Designing a minibinder against a DNA starvation/stationary phase protection protein

The surface this binder covered was a helical face of the DNA starvation/stationary phase protection protein from Pseudomonadota. In its middle lay a nonpolar patch of alanine, isoleucine and leucine side chains. Polar groups and a lysine bordered the patch, with acidic residues at either end. All structures and outcomes here were computed rather than measured, so any effect on binding should be taken as a prediction.

The target sequence was: MTNSNIIQTLESVLANSYAIAIKTQNYHWNVTGPNFKQLHLLFEEQYNEILVAIDNVAERIRTLGEKVDGNLSFYKENSKYKPGNQNLSDKEMIQDLINDNDLLSNDLADFIKIAQEGGDEGTADLYIQRLQIHQKASWMLKSSL

The starting binder, 63 residues long, was: GMTEKEKEKRAVRRALGQAVIKQTEFFKRKRENGGSYTPEDEEYLAYLQAQEDEANAWLKENQ

This is the structural model for those sequences.
């Protein structure tokens, strides 16, 4: 079986997507400032989109024949993103989320290559779609600065 | 064997992937180097965006 590298990329995307979703939700709860309403709604929209995507990523792992580790400890250990800081200003929260979305986009670009080289067009397509969404998310956040 | 339609869809998805990868790598380089966008950079981004738009339009029509 040559799927192990592709599974590892899916597990990385799963864990990091949870990390971004949780941080974005934290900031949805805690953001203040002159643009509160717009940011409150934007962060809610973005973390909800990621939560739906998490299910898709987990189900791709299952489709490829592997069990999914659905435990918080696994996500914490396999995520490279730092926890959110609810005491940040609105601009600092926005910049933190920009950085996270951009880091995941960089990973997805690399992971598309891995999936294509492994002949897994379904996983590559999933990553292409995720990459476009995270780039748009970053653009929306940058436009809110 | 893939059918001709399946080969075309795969080619379009790979073209989309290449455009999005190149775009991501461009943004990474600019972020790391701190440079302003030149007119050549803007032309390159417009070219990549056109490739993404074309591929996405084709995929939407051929779902």
């Amino acid at each position: 079986m040559t799927n192990s590298n592709i599974i590892q990329t899916l597990e990385s995307v799963l864990a990091n997507s949870y990390a971004i979703a949780i941080k974005t939700q934290n900031y949805h709860w805690n953001v203040t400032g002159p643009n509160f309403k717009q940011l409150h709604l934007l962060f809610e929209e973005q973390y909800n989109e990621i939560l739906v995507a998490i299910d898709n990523v987990a189900e791709r792992i299952r489709t490829l024949g592997e069990k999914v580790d659905g435990n918080l400890s696994f996500y914490k250990e396999n995520s490279k993103y730092k926890p959110g800081n609810q005491n940040l200003s609105d601009k600092e929260m926005i910049q933190d989320l920009i950085n996270d979305n951009d880091l995941l986009s960089n990973d997805l670009a690399d992971f598309i290559k891995i999936a294509q080289e492994g002949g897994d067009e379904g996983t590559a397509d999933l990553y292409i779609q995720r990459l476009q969404i995270h780039q748009k998310a970053s653009w929306m956040l940058k436009s809110s600065l | 064997g893939m059918t001709e339609k399946e080969k075309e869809k795969r080619a379009v998805r790979r073209a989309l992937g290449q455009a999005v990868i190149k775009q991501t790598e461009f943004f990474k380089r600019k972020r790391e180097n701190g440079g302003s966008y030149t007119p050549e950079d803007e032309e390159y981004l417009a070219y990549l965006q056109a490739q993404e738009d074309e591929a996405n339009a084709w995929l939407k029509e051929n779902q």

The binder's first helix supplied most of the interface. Its L16, V20, I21 and T24 covered the patch formed by target A109, I112, I128 and L131. At one end, binder R10, R13 and R14 met target E121 and D125, and at the other, binder R31 met target D102. From the second helix, N56 reached target Q132. Each mutant was built on and compared with the baseline, meaning the best design up to that point.

We began with R10Q, which ranked higher than the starting design and became the baseline. Binder R10 had rested against target E121 and formed a salt bridge with it. Glutamine kept the packing and gave up the charge pairing. Since binder R14 also paired with E121, that bridge may have been dispensable, although the contacts did not explain why removing it helped.

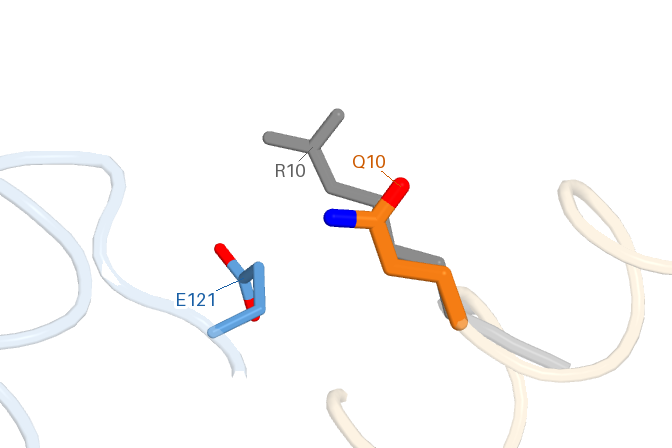
Binder mutation R10Q beside target E121, with the old side chain in gray, the new one in orange and the target residue in blue. Each close-up shows one of several predicted models, with close polar atoms joined by dashes; some don't hold up in repeat predictions, and the text doesn't count them.

The double mutant R14K and L16E ranked far lower. In the baseline, binder R14 bridged to target E121, while L16 lay against target I128 and Q132. The mutant could not be placed reliably on the target, so its contacts were unknown. Lysine preserved a positive charge, whereas glutamate brought a negative one to a partly nonpolar site. That made L16E the likelier culprit, but the two were not tested separately.

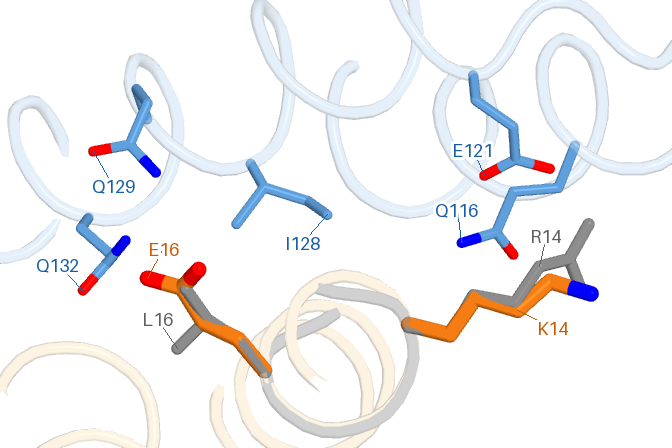
L16E and R14K laid onto the earlier design's pose, with target Q116, E121, I128, Q129 and Q132.

Combining L16I with Q23E also put the design far lower in rank, and left its position uncertain. Binder L16 had packed against target I128 and Q132, and Q23 had only grazed target Q135. Isoleucine is as nonpolar as leucine but branches closer to the backbone, which may have spoiled the fit. The new charge at position 23 could equally have been responsible.

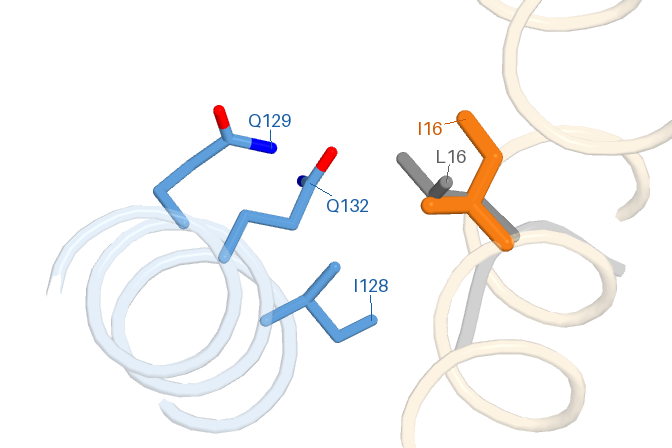
L16I superimposed on the earlier design's pose, near target I128, Q129 and Q132.

R13W, made alone, ranked far lower than the baseline. Binder R13 had both packed against target D125 and formed a salt bridge with it, and with tryptophan no dependable arrangement emerged. With position 10 already neutral, losing another positive charge may have left this acidic end of the site poorly matched.

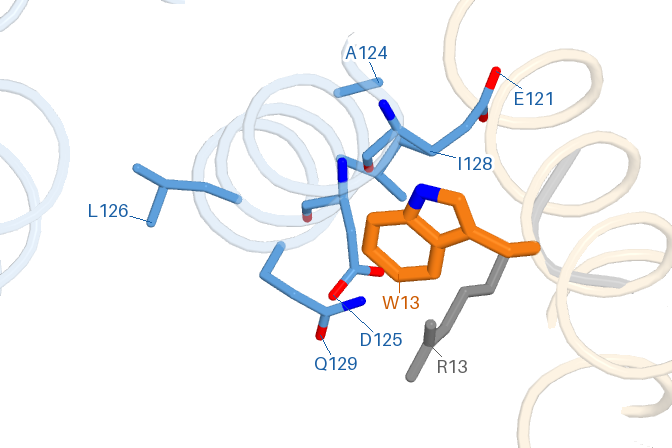
R13W overlaid on the earlier design's pose, among target E121, A124, D125, L126, I128 and Q129.

At the far end of the helix, R31Q left the ranking essentially unchanged and was not kept. In this baseline, binder R31 only brushed target D102 and N106. Glutamine made no lasting contact, and binder T24 lost its packing against target S105. Apparently, little depended on those contacts in this design.

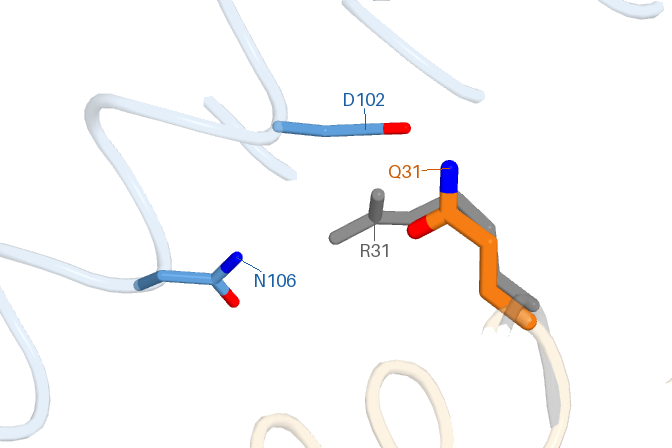
R31Q shown with target D102 and N106.

In the middle of the interface, I21E ranked far lower. Binder I21 had nestled against target A109, I112 and K113, but the glutamate mutant had no trustworthy placement. You might have expected the target's lysine to welcome an acid. More probably, the cost of stripping water from a carboxylate over a nonpolar patch outweighed any such attraction.

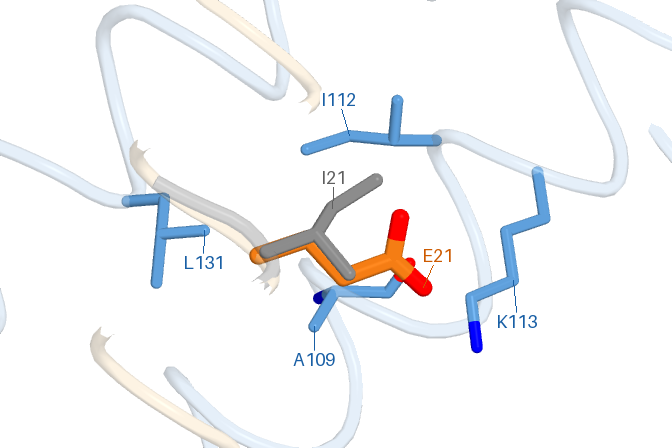
I21E laid onto the earlier design's pose, facing target A109, I112, K113 and L131.

A mutant carrying R14T and I21W came out far lower as well, with no clear docking position. It replaced the binder arginine that bridged to target E121 and the isoleucine that covered target A109, I112 and K113. Threonine could not supply the charge, and tryptophan may have been too bulky for the space. Either could have caused the drop.

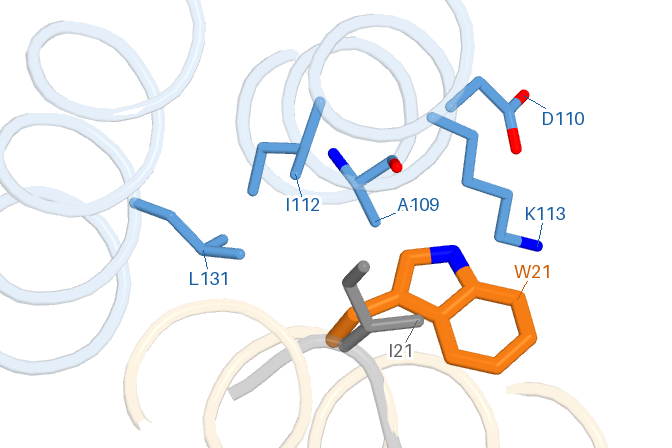
I21W superimposed on the earlier design's pose, with target A109, D110, I112, K113 and L131.

With Q10S and R13T together, the design ranked far lower. Binder Q10 had leaned on target E121, and R13 had paired with target D125. The mutant's placement was too uncertain to read, but both replacements were short, neutral and less inclined to form a helix. As with R13W, neither position was left with a positive charge.

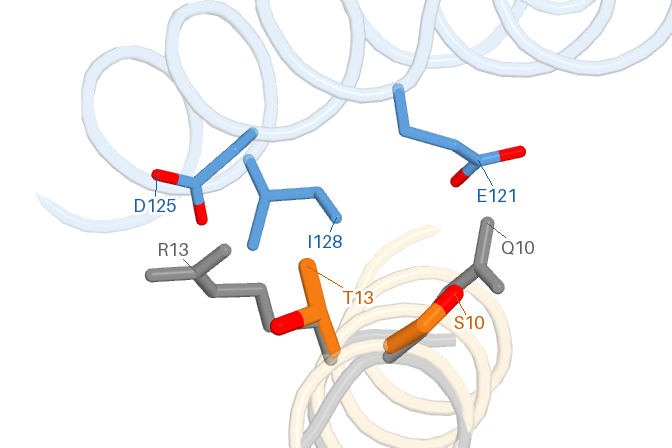
R13T and Q10S overlaid on the earlier design's pose, beside target E121, D125 and I128.

The single mutation T24L ranked far lower and gave no reliable model of the complex. Binder T24 had sat against target S105, A109 and L131 while hydrogen bonding to target Q135. Threonine's methyl and hydroxyl groups seemed suited to this border between nonpolar and polar surface. Leucine was larger, and its side chain could not make the hydrogen bond.

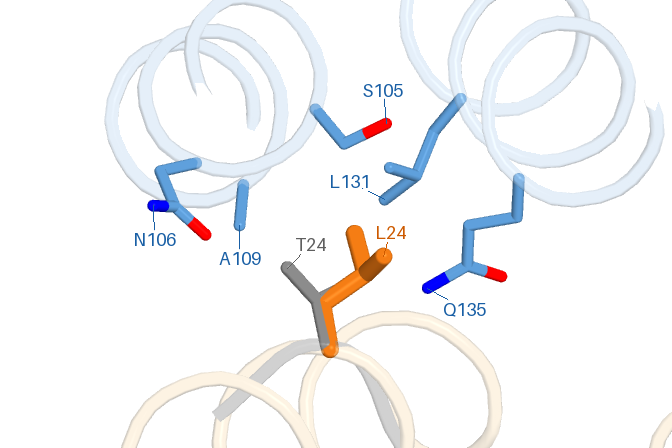
T24L laid onto the earlier design's pose, with target S105, N106, A109, L131 and Q135.

On the second helix, N56G ranked lower. The hydrogen bond from binder N56 to target Q132 disappeared, and glycine offered no consistent contact in return. That loss was a plausible cause, although glycine's flexibility may also have loosened the helix.

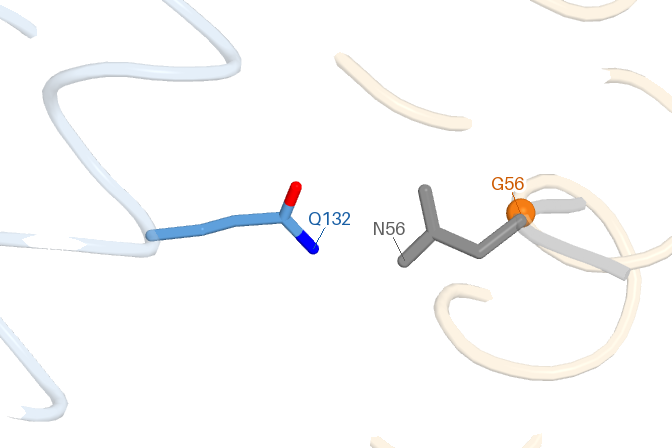
N56G shown beside target Q132.

G17A and E52A, one on each helix, together ranked higher, and both joined R10Q in the baseline. Binder G17 had scarcely reached target I128, whereas alanine's methyl group packed against it. Binder E52 had only skimmed target Q132, and A52 made no persistent contact. Filling a small gap at position 17 was an attractive explanation, but alanine also favors helices at either site, and neither mutation could be credited alone.

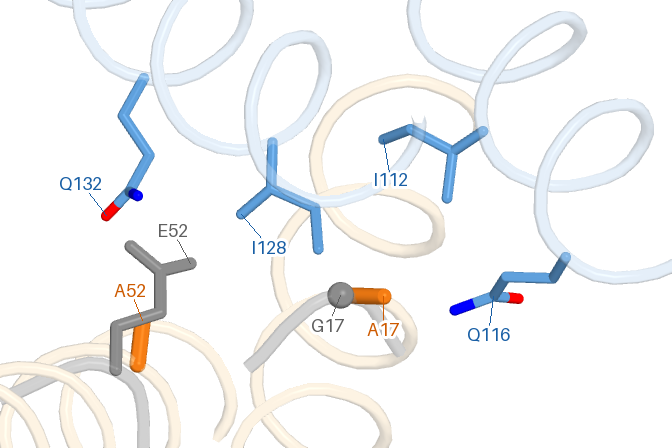
G17A and E52A with target I112, Q116, I128 and Q132.

R31K moved the design higher in the ranking and was carried forward. In the baseline it was made from, binder R31 formed a hydrogen bond to target N99 and a salt bridge to target D102. Lysine made the same interactions. A positive charge suited this acidic end, but the contacts did not reveal why lysine was preferred.

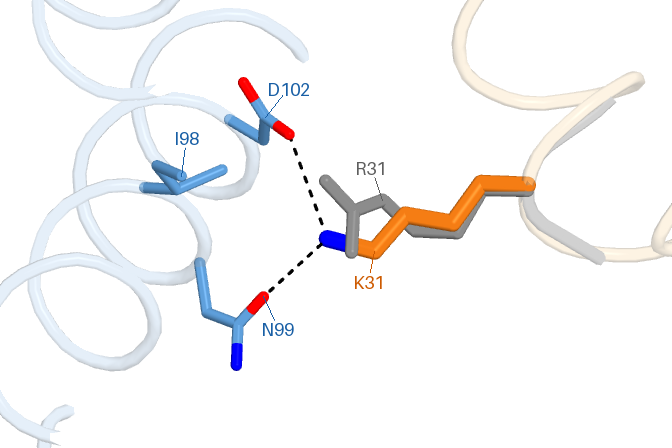
R31K next to target I98, N99 and D102.

The pair L16P and K31L ranked far lower, and its position on the target was unresolved. Binder L16 had rested on target I128, and K31 had engaged target N99 and D102. Proline lacks the backbone amide hydrogen that a helix relies on, so it may have distorted the main contact helix. Leucine, meanwhile, could not reproduce lysine's polar interactions.

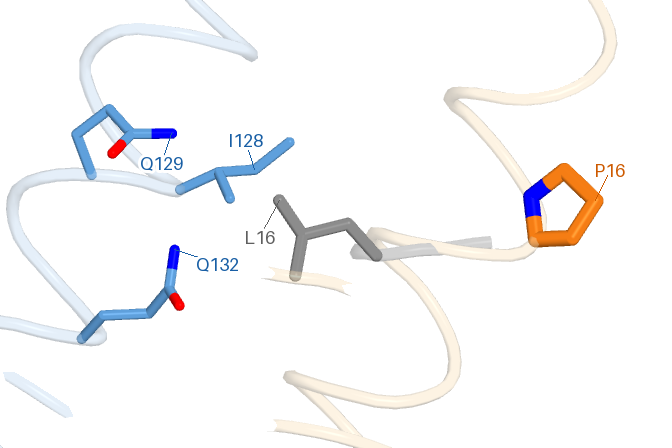
L16P superimposed on the earlier design's pose, near target I128, Q129 and Q132.

Introducing Q10H with I21K likewise gave a far lower rank and no credible placement. Binder Q10 had been packed against and hydrogen bonded to target E121, and I21 had covered target A109, I112 and K113. Lysine would have put a charge on nonpolar surface, close to the target's own lysine. Given the I21E result, that seemed the likelier problem, though histidine may have contributed.

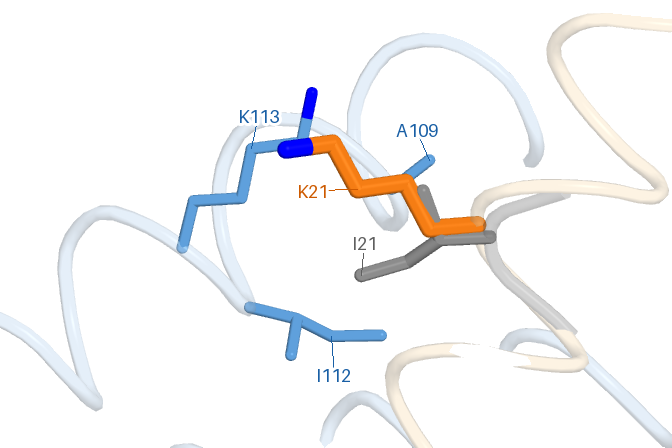
I21K overlaid on the earlier design's pose, facing target A109, I112 and K113.

T24L was then tried on the updated baseline, and it ranked lower. This time the complex could be interpreted. Binder T24 had touched target S105, N106, A109 and L131 and hydrogen bonded to Q135, but leucine retained only S105. Elsewhere, binder I21 and E25 lost their respective packing and salt bridge with target K113, and binder K31 lost its hydrogen bond to target N99. In exchange, binder R14 met target Q116, and binder V20 gained a backbone hydrogen bond to target Q135. These scattered changes suggested that the larger side chain had shifted the whole helix.

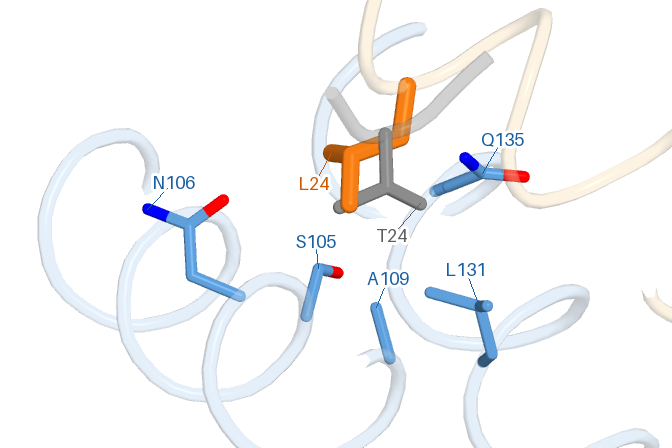
T24L among target S105, N106, A109, L131 and Q135.

Q10R combined with R13W ranked higher and became the baseline. The restored binder R10 still packed against target E121, and it exchanged glutamine's hydrogen bond for salt bridges to target E121 and D125. Position 13 gave up its own bridge to D125, and the tryptophan spread across target D125, I128 and Q129.

Recall that R13W had ranked far lower when position 10 was glutamine. A reasonable inference was that R10 now took over the pairing with target D125, freeing position 13 for broad aromatic packing. However, the binder had also acquired A17, K31 and A52 in between, so R10 was not isolated as the cause.

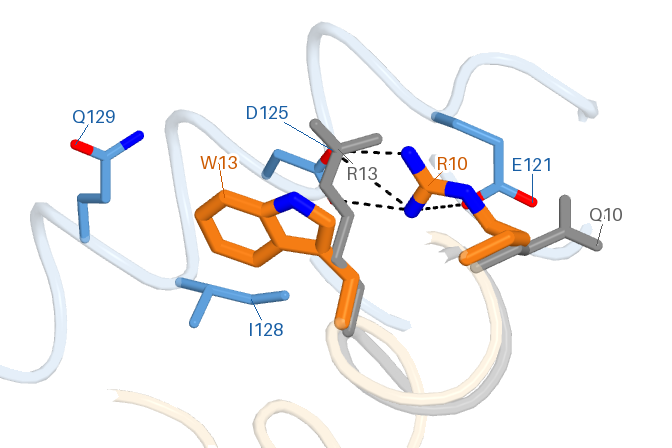
R13W and Q10R with target E121, D125, I128 and Q129.

The I21L mutant ranked far lower. Binder I21 had still been seated against target A109, I112 and K113, and with leucine no convincing complex was predicted. These side chains have the same size and differ in their branching, so the site appeared to select for shape as well as nonpolar character. That reading also fitted the mutants containing glutamate, tryptophan or lysine here.

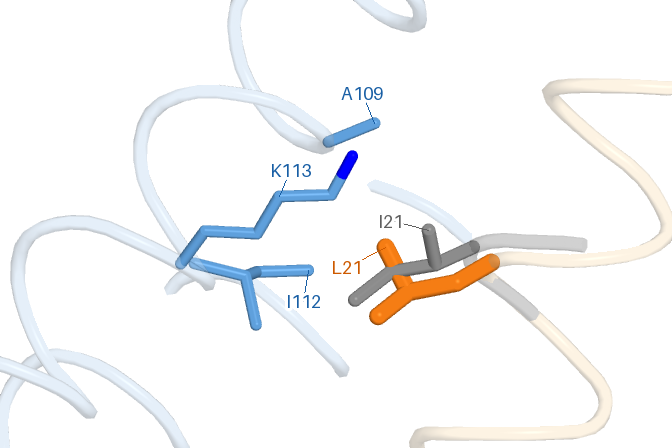
I21L laid onto the earlier design's pose, beside target A109, I112 and K113.

The best design overall was therefore the one produced by Q10R and R13W. With position 10 back to arginine, it differed from the start by R13W, G17A, R31K and E52A. It ranked far higher than the starting binder, and its interface was predicted with confidence.

Its sequence was: GMTEKEKEKRAVWRALAQAVIKQTEFFKRKKENGGSYTPEDEEYLAYLQAQADEANAWLKENQ

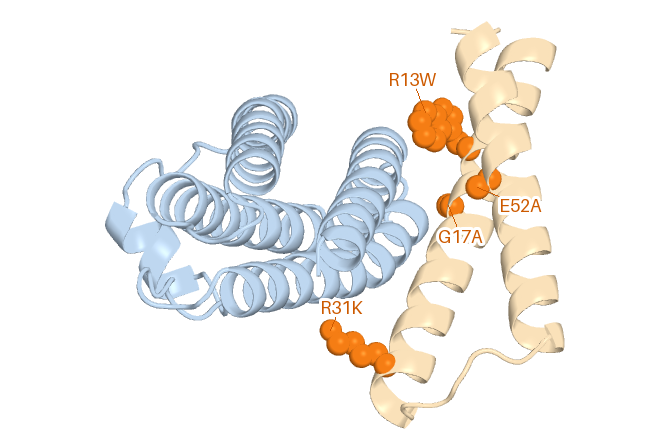
The whole final complex, with the target in pale blue, the binder in pale orange and the side chains that differ from the start as orange spheres.

So what did this target want from a binder? The predictions favored a helix with a closely fitted nonpolar center. Binder I21 lay against target A109, I112 and K113, binder L16 and A17 against target I128, and binder V20, which was never varied, against target L131 and Q132. Beside that center, they favored compact hydrogen bonding side chains, with threonine at binder position 24 for target Q135 and asparagine at 56 for target Q132.

At the acidic ends, the favored design placed binder R10 and R14 by target E121, and binder K31 by target D102. Tryptophan at binder position 13 was favored only in a design where R10 paired with target D125. The predictions argued against leaving both binder positions 10 and 13 uncharged, replacing I21 even with leucine, putting leucine at 24 or trimming N56 to glycine. Less directly, since those mutations came in pairs, they also argued against replacing L16 or R14.